The target is a carrier domain-containing protein: MTTALAGTAEFRTLLEEELGLYLEEEDLDRPLDDFPDWDSVLLLRLVTVVERVVGRRIPVADLLEVRTFRQMHQVVTEP

The starting binder is an antibody Fv: VH: QVQLVQSGAEVKKPGSSVKVSCKASGGTLDIHVDSWVRQAPGQGLEYLGYIFSSVDFTNYNEKFKGRVTITADKSTSTAYMELSSLRSEDTAVYYCARLIVDEDKDIPEKEVWGQGTMVTVSS VL: DVVMTQSPLSLPVTLGQPASISCRSSQSRLRSQASKGLNWFQQRPGQSPRRLIYKVSNRASGVPDRFSGSGSGTDFTLKISRVEAEDVGVYYCMQMVQGTRTFGQGTKLEIK

The site is largely helical and strongly acidic. Target Glu10, Glu16, Glu17 and Glu18 lie along a helix, Leu14, Val49 and Val53 offer nonpolar surface, and loops contribute Tyr22, Asp37 and Asp39. Binder residues are marked HC (heavy chain) or LC (light chain) and numbered sequentially along each chain, while unmarked residues belong to the target. Every structure and binding effect described here is computed, not measured. Each step is compared with the baseline, the best design up to that point.

The first step combines HC Glu103Gln + LC Ala34Ser. The glutamate, in CDR-H3, grazes Thr8 and Ala9, and the alanine, in CDR-L1, brushes Gly20, Tyr22 and Asp37. Predicted binding stays put, and the starting design remains the baseline. The glutamine rests against Ala9 and the serine is as peripheral as the alanine, which suggests that these mild replacements add little at the rim.

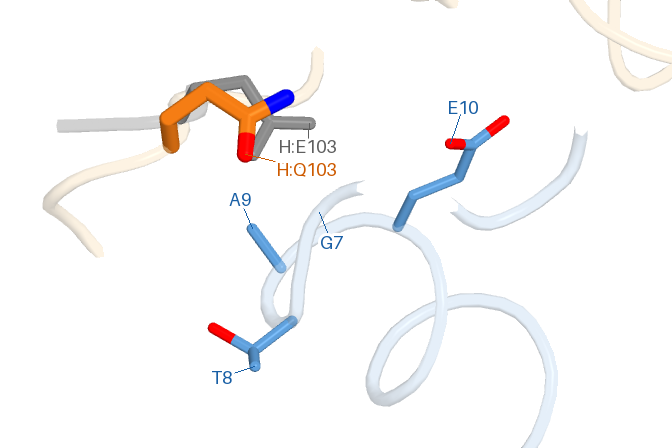
HC Glu103Gln near target Thr8 and Ala9, with the old side chain gray, the new one orange and target residues blue. Here and below, any dashes link polar atoms that lie close in one sampled model; the text goes by what most predictions agree on, which may be fewer bonds.

The next step is HC Glu103Asp + LC Met96Leu. The glutamate is only loosely engaged, whereas the methionine, in CDR-L3, lies against Glu17. Against the target, this variant is predicted to perform better than the baseline, and both replacements are carried forward. The aspartate just reaches Ala9, and the leucine takes over the contact with Glu17. The contacts alone do not explain the gain.

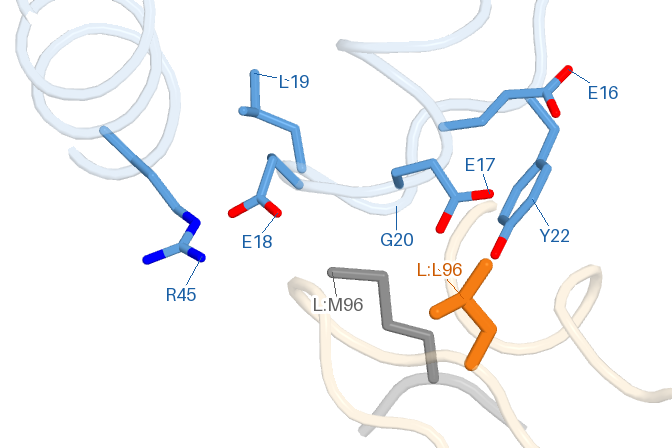
LC Met96Leu with target Glu16, Glu17, Glu18 and Tyr22.

LC Leu96Met then restores methionine beside Glu17, leaving HC Asp103 in place. Per the model, this probably lowers affinity, so leucine stays. Methionine still meets Glu17 and adds a backbone hydrogen bond to Tyr22, but the salt bridge from HC Lys105 to Glu26 is lost. This step isolates a benefit of leucine, perhaps because its branched, less flexible side chain fits the space better.

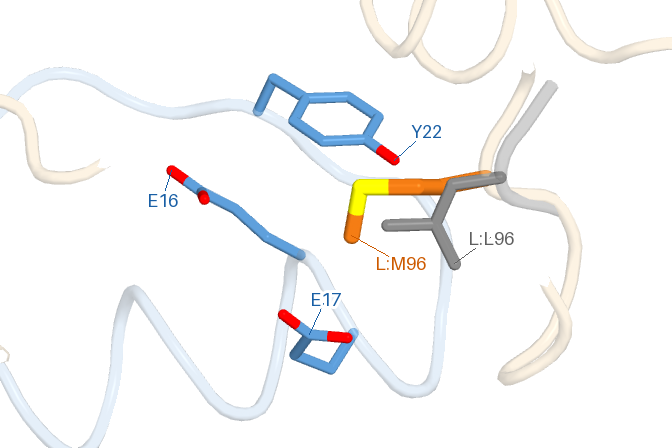
LC Leu96Met beside target Glu16, Glu17 and Tyr22.

HC Tyr50Arg replaces a CDR-H2 tyrosine that leans on Glu17 and hydrogen-bonds to Glu18. In the prediction, the variant seems to bind less strongly than the baseline and is set aside. Arginine forms a salt bridge with Glu17 but gives up the bond to Glu18. Also lost are the contacts of HC Phe52 with Glu10, HC Thr58 with Arg52 and HC Lys105 with Glu26. A complementary charge apparently cannot repay the disturbed fit.

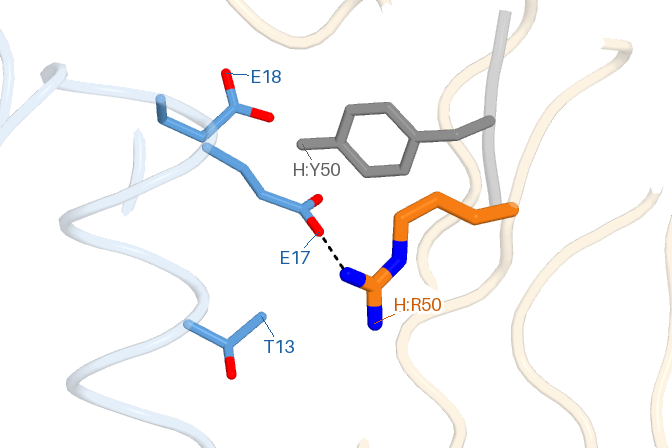
HC Tyr50Arg with target Thr13, Glu17 and Glu18.

HC Phe52Gln + HC Lys105Asn + LC Gly99His alters three loops. In the baseline, the phenylalanine covers Glu10 and Thr13, the lysine pairs with Glu26, and the glycine shares a backbone-to-backbone hydrogen bond with Glu17. Should these replacements be made, recognition is expected to deteriorate sharply, so none is kept. The variant cannot be placed reliably on the target. Losing a ring, losing a charge and crowding the glycine site could each contribute.

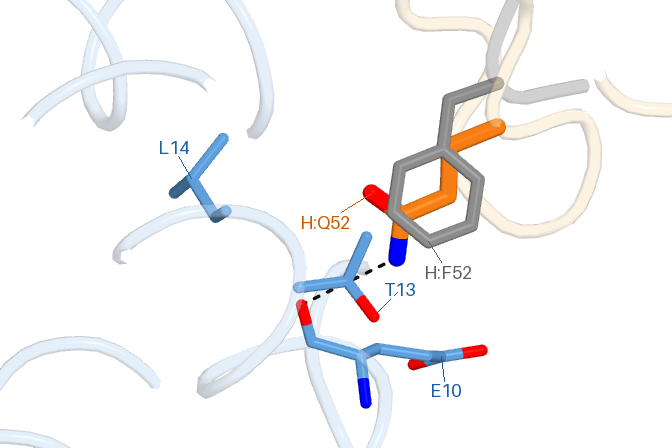
HC Phe52Gln with target Glu10, Thr13 and Leu14.

HC Phe57Tyr adds a hydroxyl to a CDR-H2 ring nestled among Glu18, Val49, Arg52 and Val53. Carrying it, the binder is essentially unchanged in predicted binding, and the baseline keeps phenylalanine. Tyrosine preserves the packing and hydrogen-bonds to Glu18. The new bond may only offset the cost of taking water away from the polar groups.

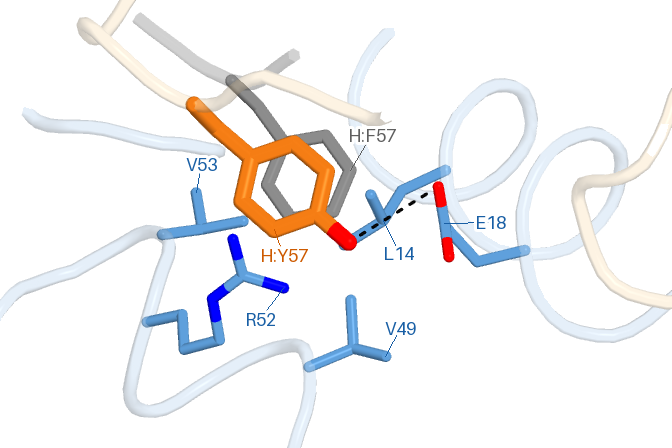
HC Phe57Tyr among target Glu18, Val49, Arg52 and Val53.

LC Arg101Tyr exchanges the CDR-L3 arginine that forms a salt bridge with Glu17. What happens to computed binding is that it goes down, and arginine is retained. Tyrosine still reaches Glu17 with a hydrogen bond, but a neutral donor is probably a poor substitute for a positive charge among so many carboxylates.

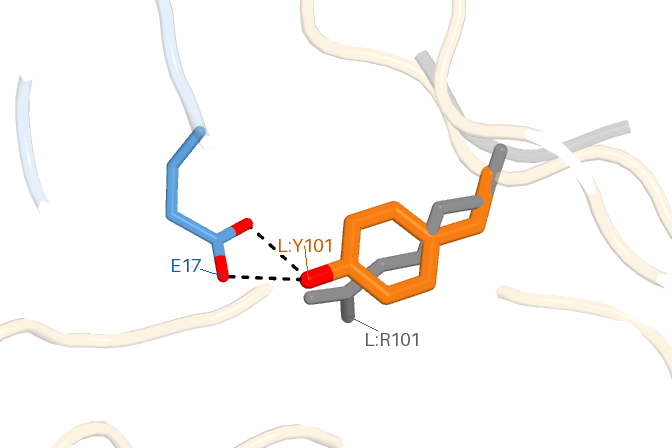
LC Arg101Tyr facing target Glu17.

LC Leu96Phe + LC Arg101Gly changes both the leucine that rests on Glu17 and the arginine that pairs with it. The variant is predicted to perform far worse than the baseline and is dropped. No dependable bound arrangement emerges. Glycine cannot supply the salt bridge, and the larger ring may crowd its neighbours, but this step does not separate the effects.

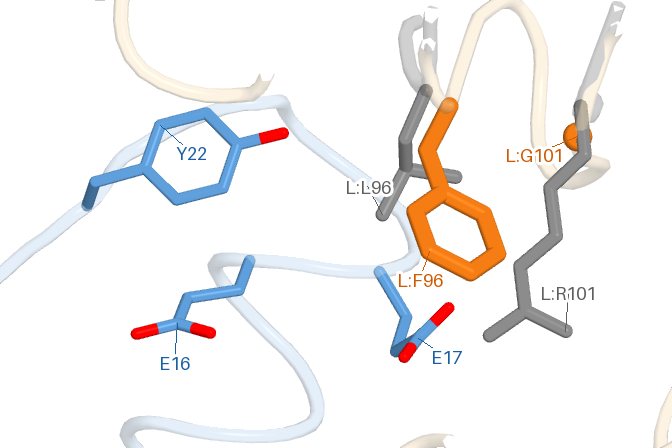
LC Leu96Phe + LC Arg101Gly, laid onto the baseline pose, with target Glu16, Glu17 and Tyr22.

HC Tyr50Phe + LC Ser32Thr involves the tyrosine that hydrogen-bonds to Glu18 and a CDR-L1 serine that holds Asp37 through both backbone and side chain. Per the model, the pair probably lowers affinity, and the baseline stands. Phenylalanine stays against Glu17 and threonine keeps the backbone bond, but neither side chain hydrogen-bonds to its carboxylate. Either loss could account for the decline.

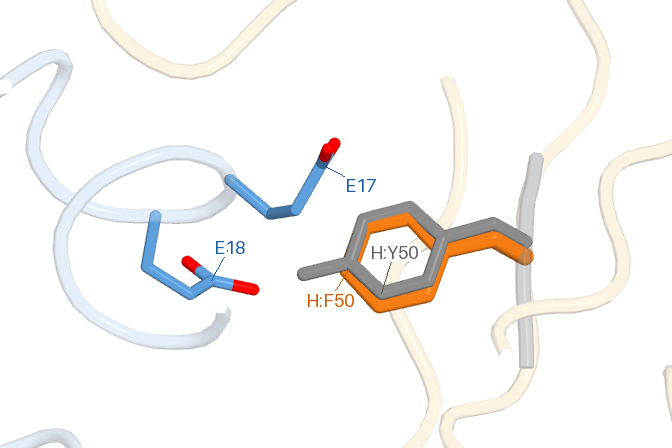
HC Tyr50Phe beside target Glu17 and Glu18.

HC Tyr50Val + HC Phe57Val + LC Gly99Arg shrinks the rings that span the surface from Glu17 to Val53 and enlarges the glycine bonded to the Glu17 backbone. The modelled variant seems to bind less strongly than the baseline and is not kept. The valines scarcely reach the target, and the links from HC Thr58 to Arg52 and HC Lys105 to Glu26 disappear. The arginine pairs with Glu18 but also approaches Arg45. Lost packing and charge repulsion plausibly outweigh the new salt bridge.

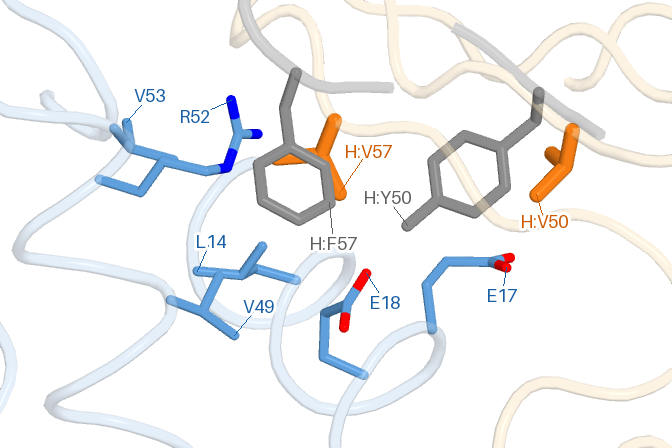
HC Tyr50Val + HC Phe57Val with target Glu17, Glu18, Val49, Arg52 and Val53.

HC Phe52Leu puts an aliphatic side chain in place of the CDR-H2 ring over Glu10 and Thr13. Should it be made, recognition is expected to continue about unaltered, and phenylalanine stays. Leucine makes only glancing contact with Leu14, so the ring's packing appears dispensable, at least while the position remains hydrophobic.

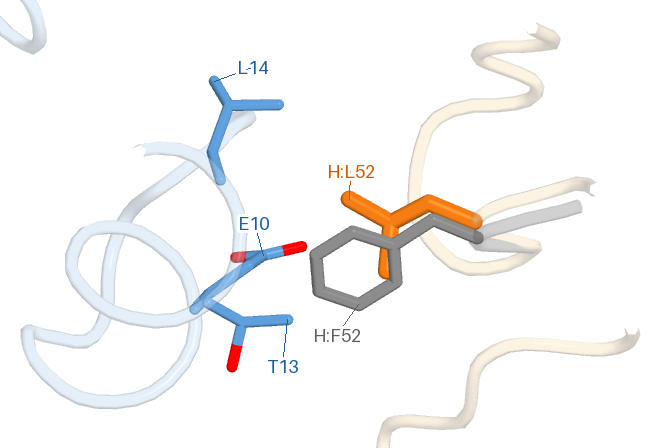
HC Phe52Leu near target Glu10, Thr13 and Leu14.

LC Gly99Lys places a long, positive side chain where CDR-L3 meets the backbone of Glu17. Carrying it, the binder is impaired in predicted binding, so glycine is retained. The backbone bond is gone, the lysine presses against Arg45, and HC Lys105 loses its salt bridge to Glu26. Even on an acidic target, an added cation can land beside a like charge, which is probably part of the penalty here.

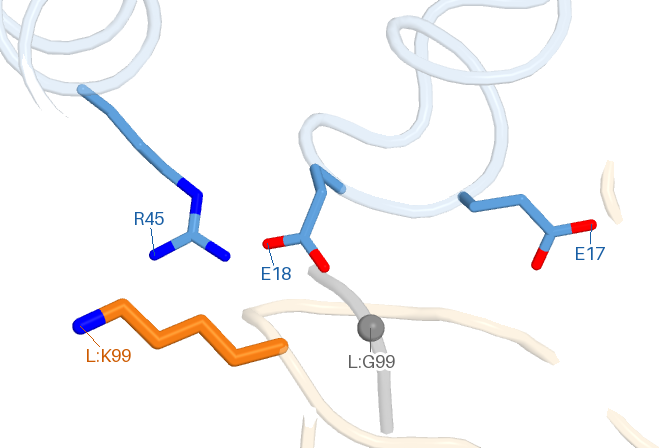
LC Gly99Lys with target Glu17, Glu18 and Arg45.

HC Ser54Tyr + HC Phe57Met + LC Gly99Ser replaces a serine hydrogen-bonded to Glu10, the ring over Val49 and Val53, and the same glycine at Glu17. Computed binding goes down steeply, and the baseline is unchanged. With no trustworthy complex to inspect, the cause is uncertain. Added bulk at either small residue and loss of the flat aromatic face are all candidates.

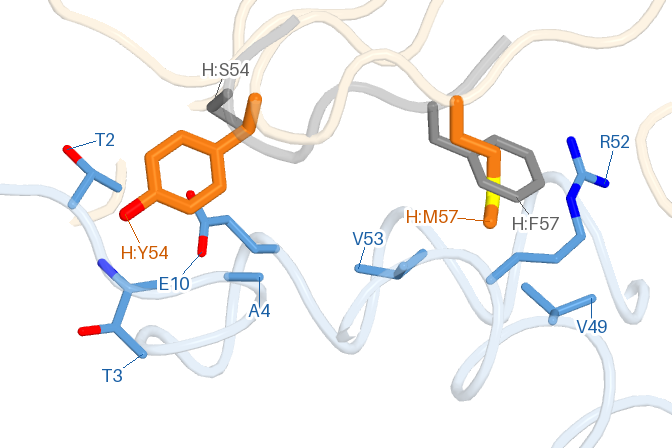
HC Ser54Tyr + HC Phe57Met, laid onto the baseline pose, with target Ala4, Glu10, Val49, Arg52 and Val53.

LC Arg101Gly, now made alone, removes the side chain that pairs with Glu17. Against the target, the variant is predicted to perform far worse than the baseline and is discarded. It has no well-defined binding mode, so this replacement would suffice to explain the earlier result alongside LC Leu96Phe. The order of arginine, tyrosine and glycine suggests that Glu17 is best met by a charge, less well by a neutral donor, and poorly by no side chain.

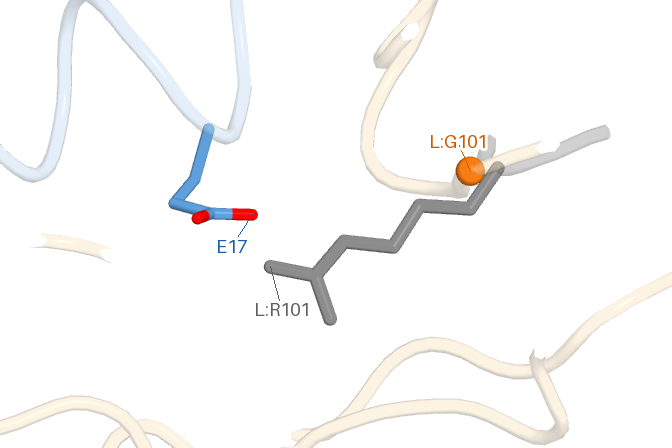
LC Arg101Gly opposite target Glu17.

LC Gln33Asn shortens a CDR-L1 residue that lies against Leu21 and Asp37 and bonds to Asp37 through its backbone. Per the model, this probably boosts affinity, and the variant becomes the baseline. Asparagine keeps those contacts, touches Tyr22 and hydrogen-bonds to its backbone. LC Ala34 now meets Gly20 and LC Gln98 meets Arg45, although the side-chain bond from LC Ser32 to Asp37 and the HC Lys105 salt bridge lapse. A closer seating of the light chain may underlie the gain.

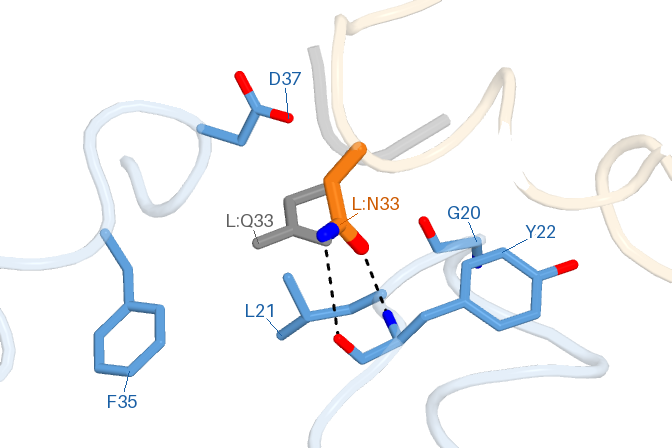
LC Gln33Asn among target Gly20, Leu21, Tyr22 and Asp37.

HC Asp102Ser + HC Asp103Arg + LC Asn33Gln replaces two CDR-H3 aspartates that skim Ala9 and returns the asparagine at Tyr22 to glutamine. In the prediction, this variant seems to bind more strongly than the baseline, and all three replacements are kept. The arginine forms a salt bridge with Glu10, while the serine has no lasting contact. Glutamine now also bonds to the Tyr22 backbone, so that interaction does not require asparagine. Nearby packing shifts, and HC Ser54 releases Glu10. Trading negative charge for positive beside an acidic helix is the likeliest explanation, though no replacement is isolated.

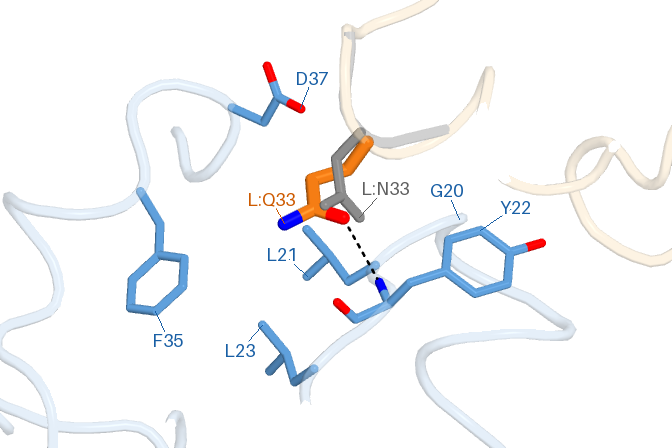
LC Asn33Gln with target Leu21, Tyr22 and Asp37.

The best design of the series differs from the start by HC Asp102Ser + HC Glu103Arg + LC Met96Leu. It ranks far above the start in predicted binding, and its interface is modelled with confidence: VH: QVQLVQSGAEVKKPGSSVKVSCKASGGTLDIHVDSWVRQAPGQGLEYLGYIFSSVDFTNYNEKFKGRVTITADKSTSTAYMELSSLRSEDTAVYYCARLIVSRDKDIPEKEVWGQGTMVTVSS VL: DVVMTQSPLSLPVTLGQPASISCRSSQSRLRSQASKGLNWFQQRPGQSPRRLIYKVSNRASGVPDRFSGSGSGTDFTLKISRVEAEDVGVYYCMQLVQGTRTFGQGTKLEIK

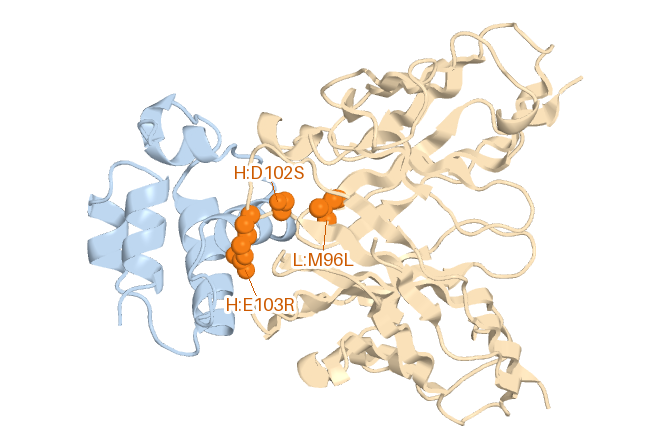
The final complex, with the target pale blue, the binder pale orange and side chains that differ from the start as orange spheres.

The predictions favor a binder centred on target Glu17 and Glu18, with a positive arginine at LC 101, a compact leucine at LC 96 and a hydrogen-bonding tyrosine at HC 50. Glycine is preferred at LC 99, where the backbones meet. Either phenylalanine or tyrosine at HC 57 covers Val49 and Val53, and HC 52 tolerates leucine. At the edges, the higher-ranked designs have an amide at LC 33 that reaches the Tyr22 backbone, and the best has a less acidic CDR-H3, with HC Arg103 facing Glu10. The predictions disfavor removing the charge at LC 101, replacing HC Tyr50, and putting a cation at LC 99 beside Arg45. Added positive charge appears useful where it meets a carboxylate without displacing a well-fitted side chain or approaching a like charge.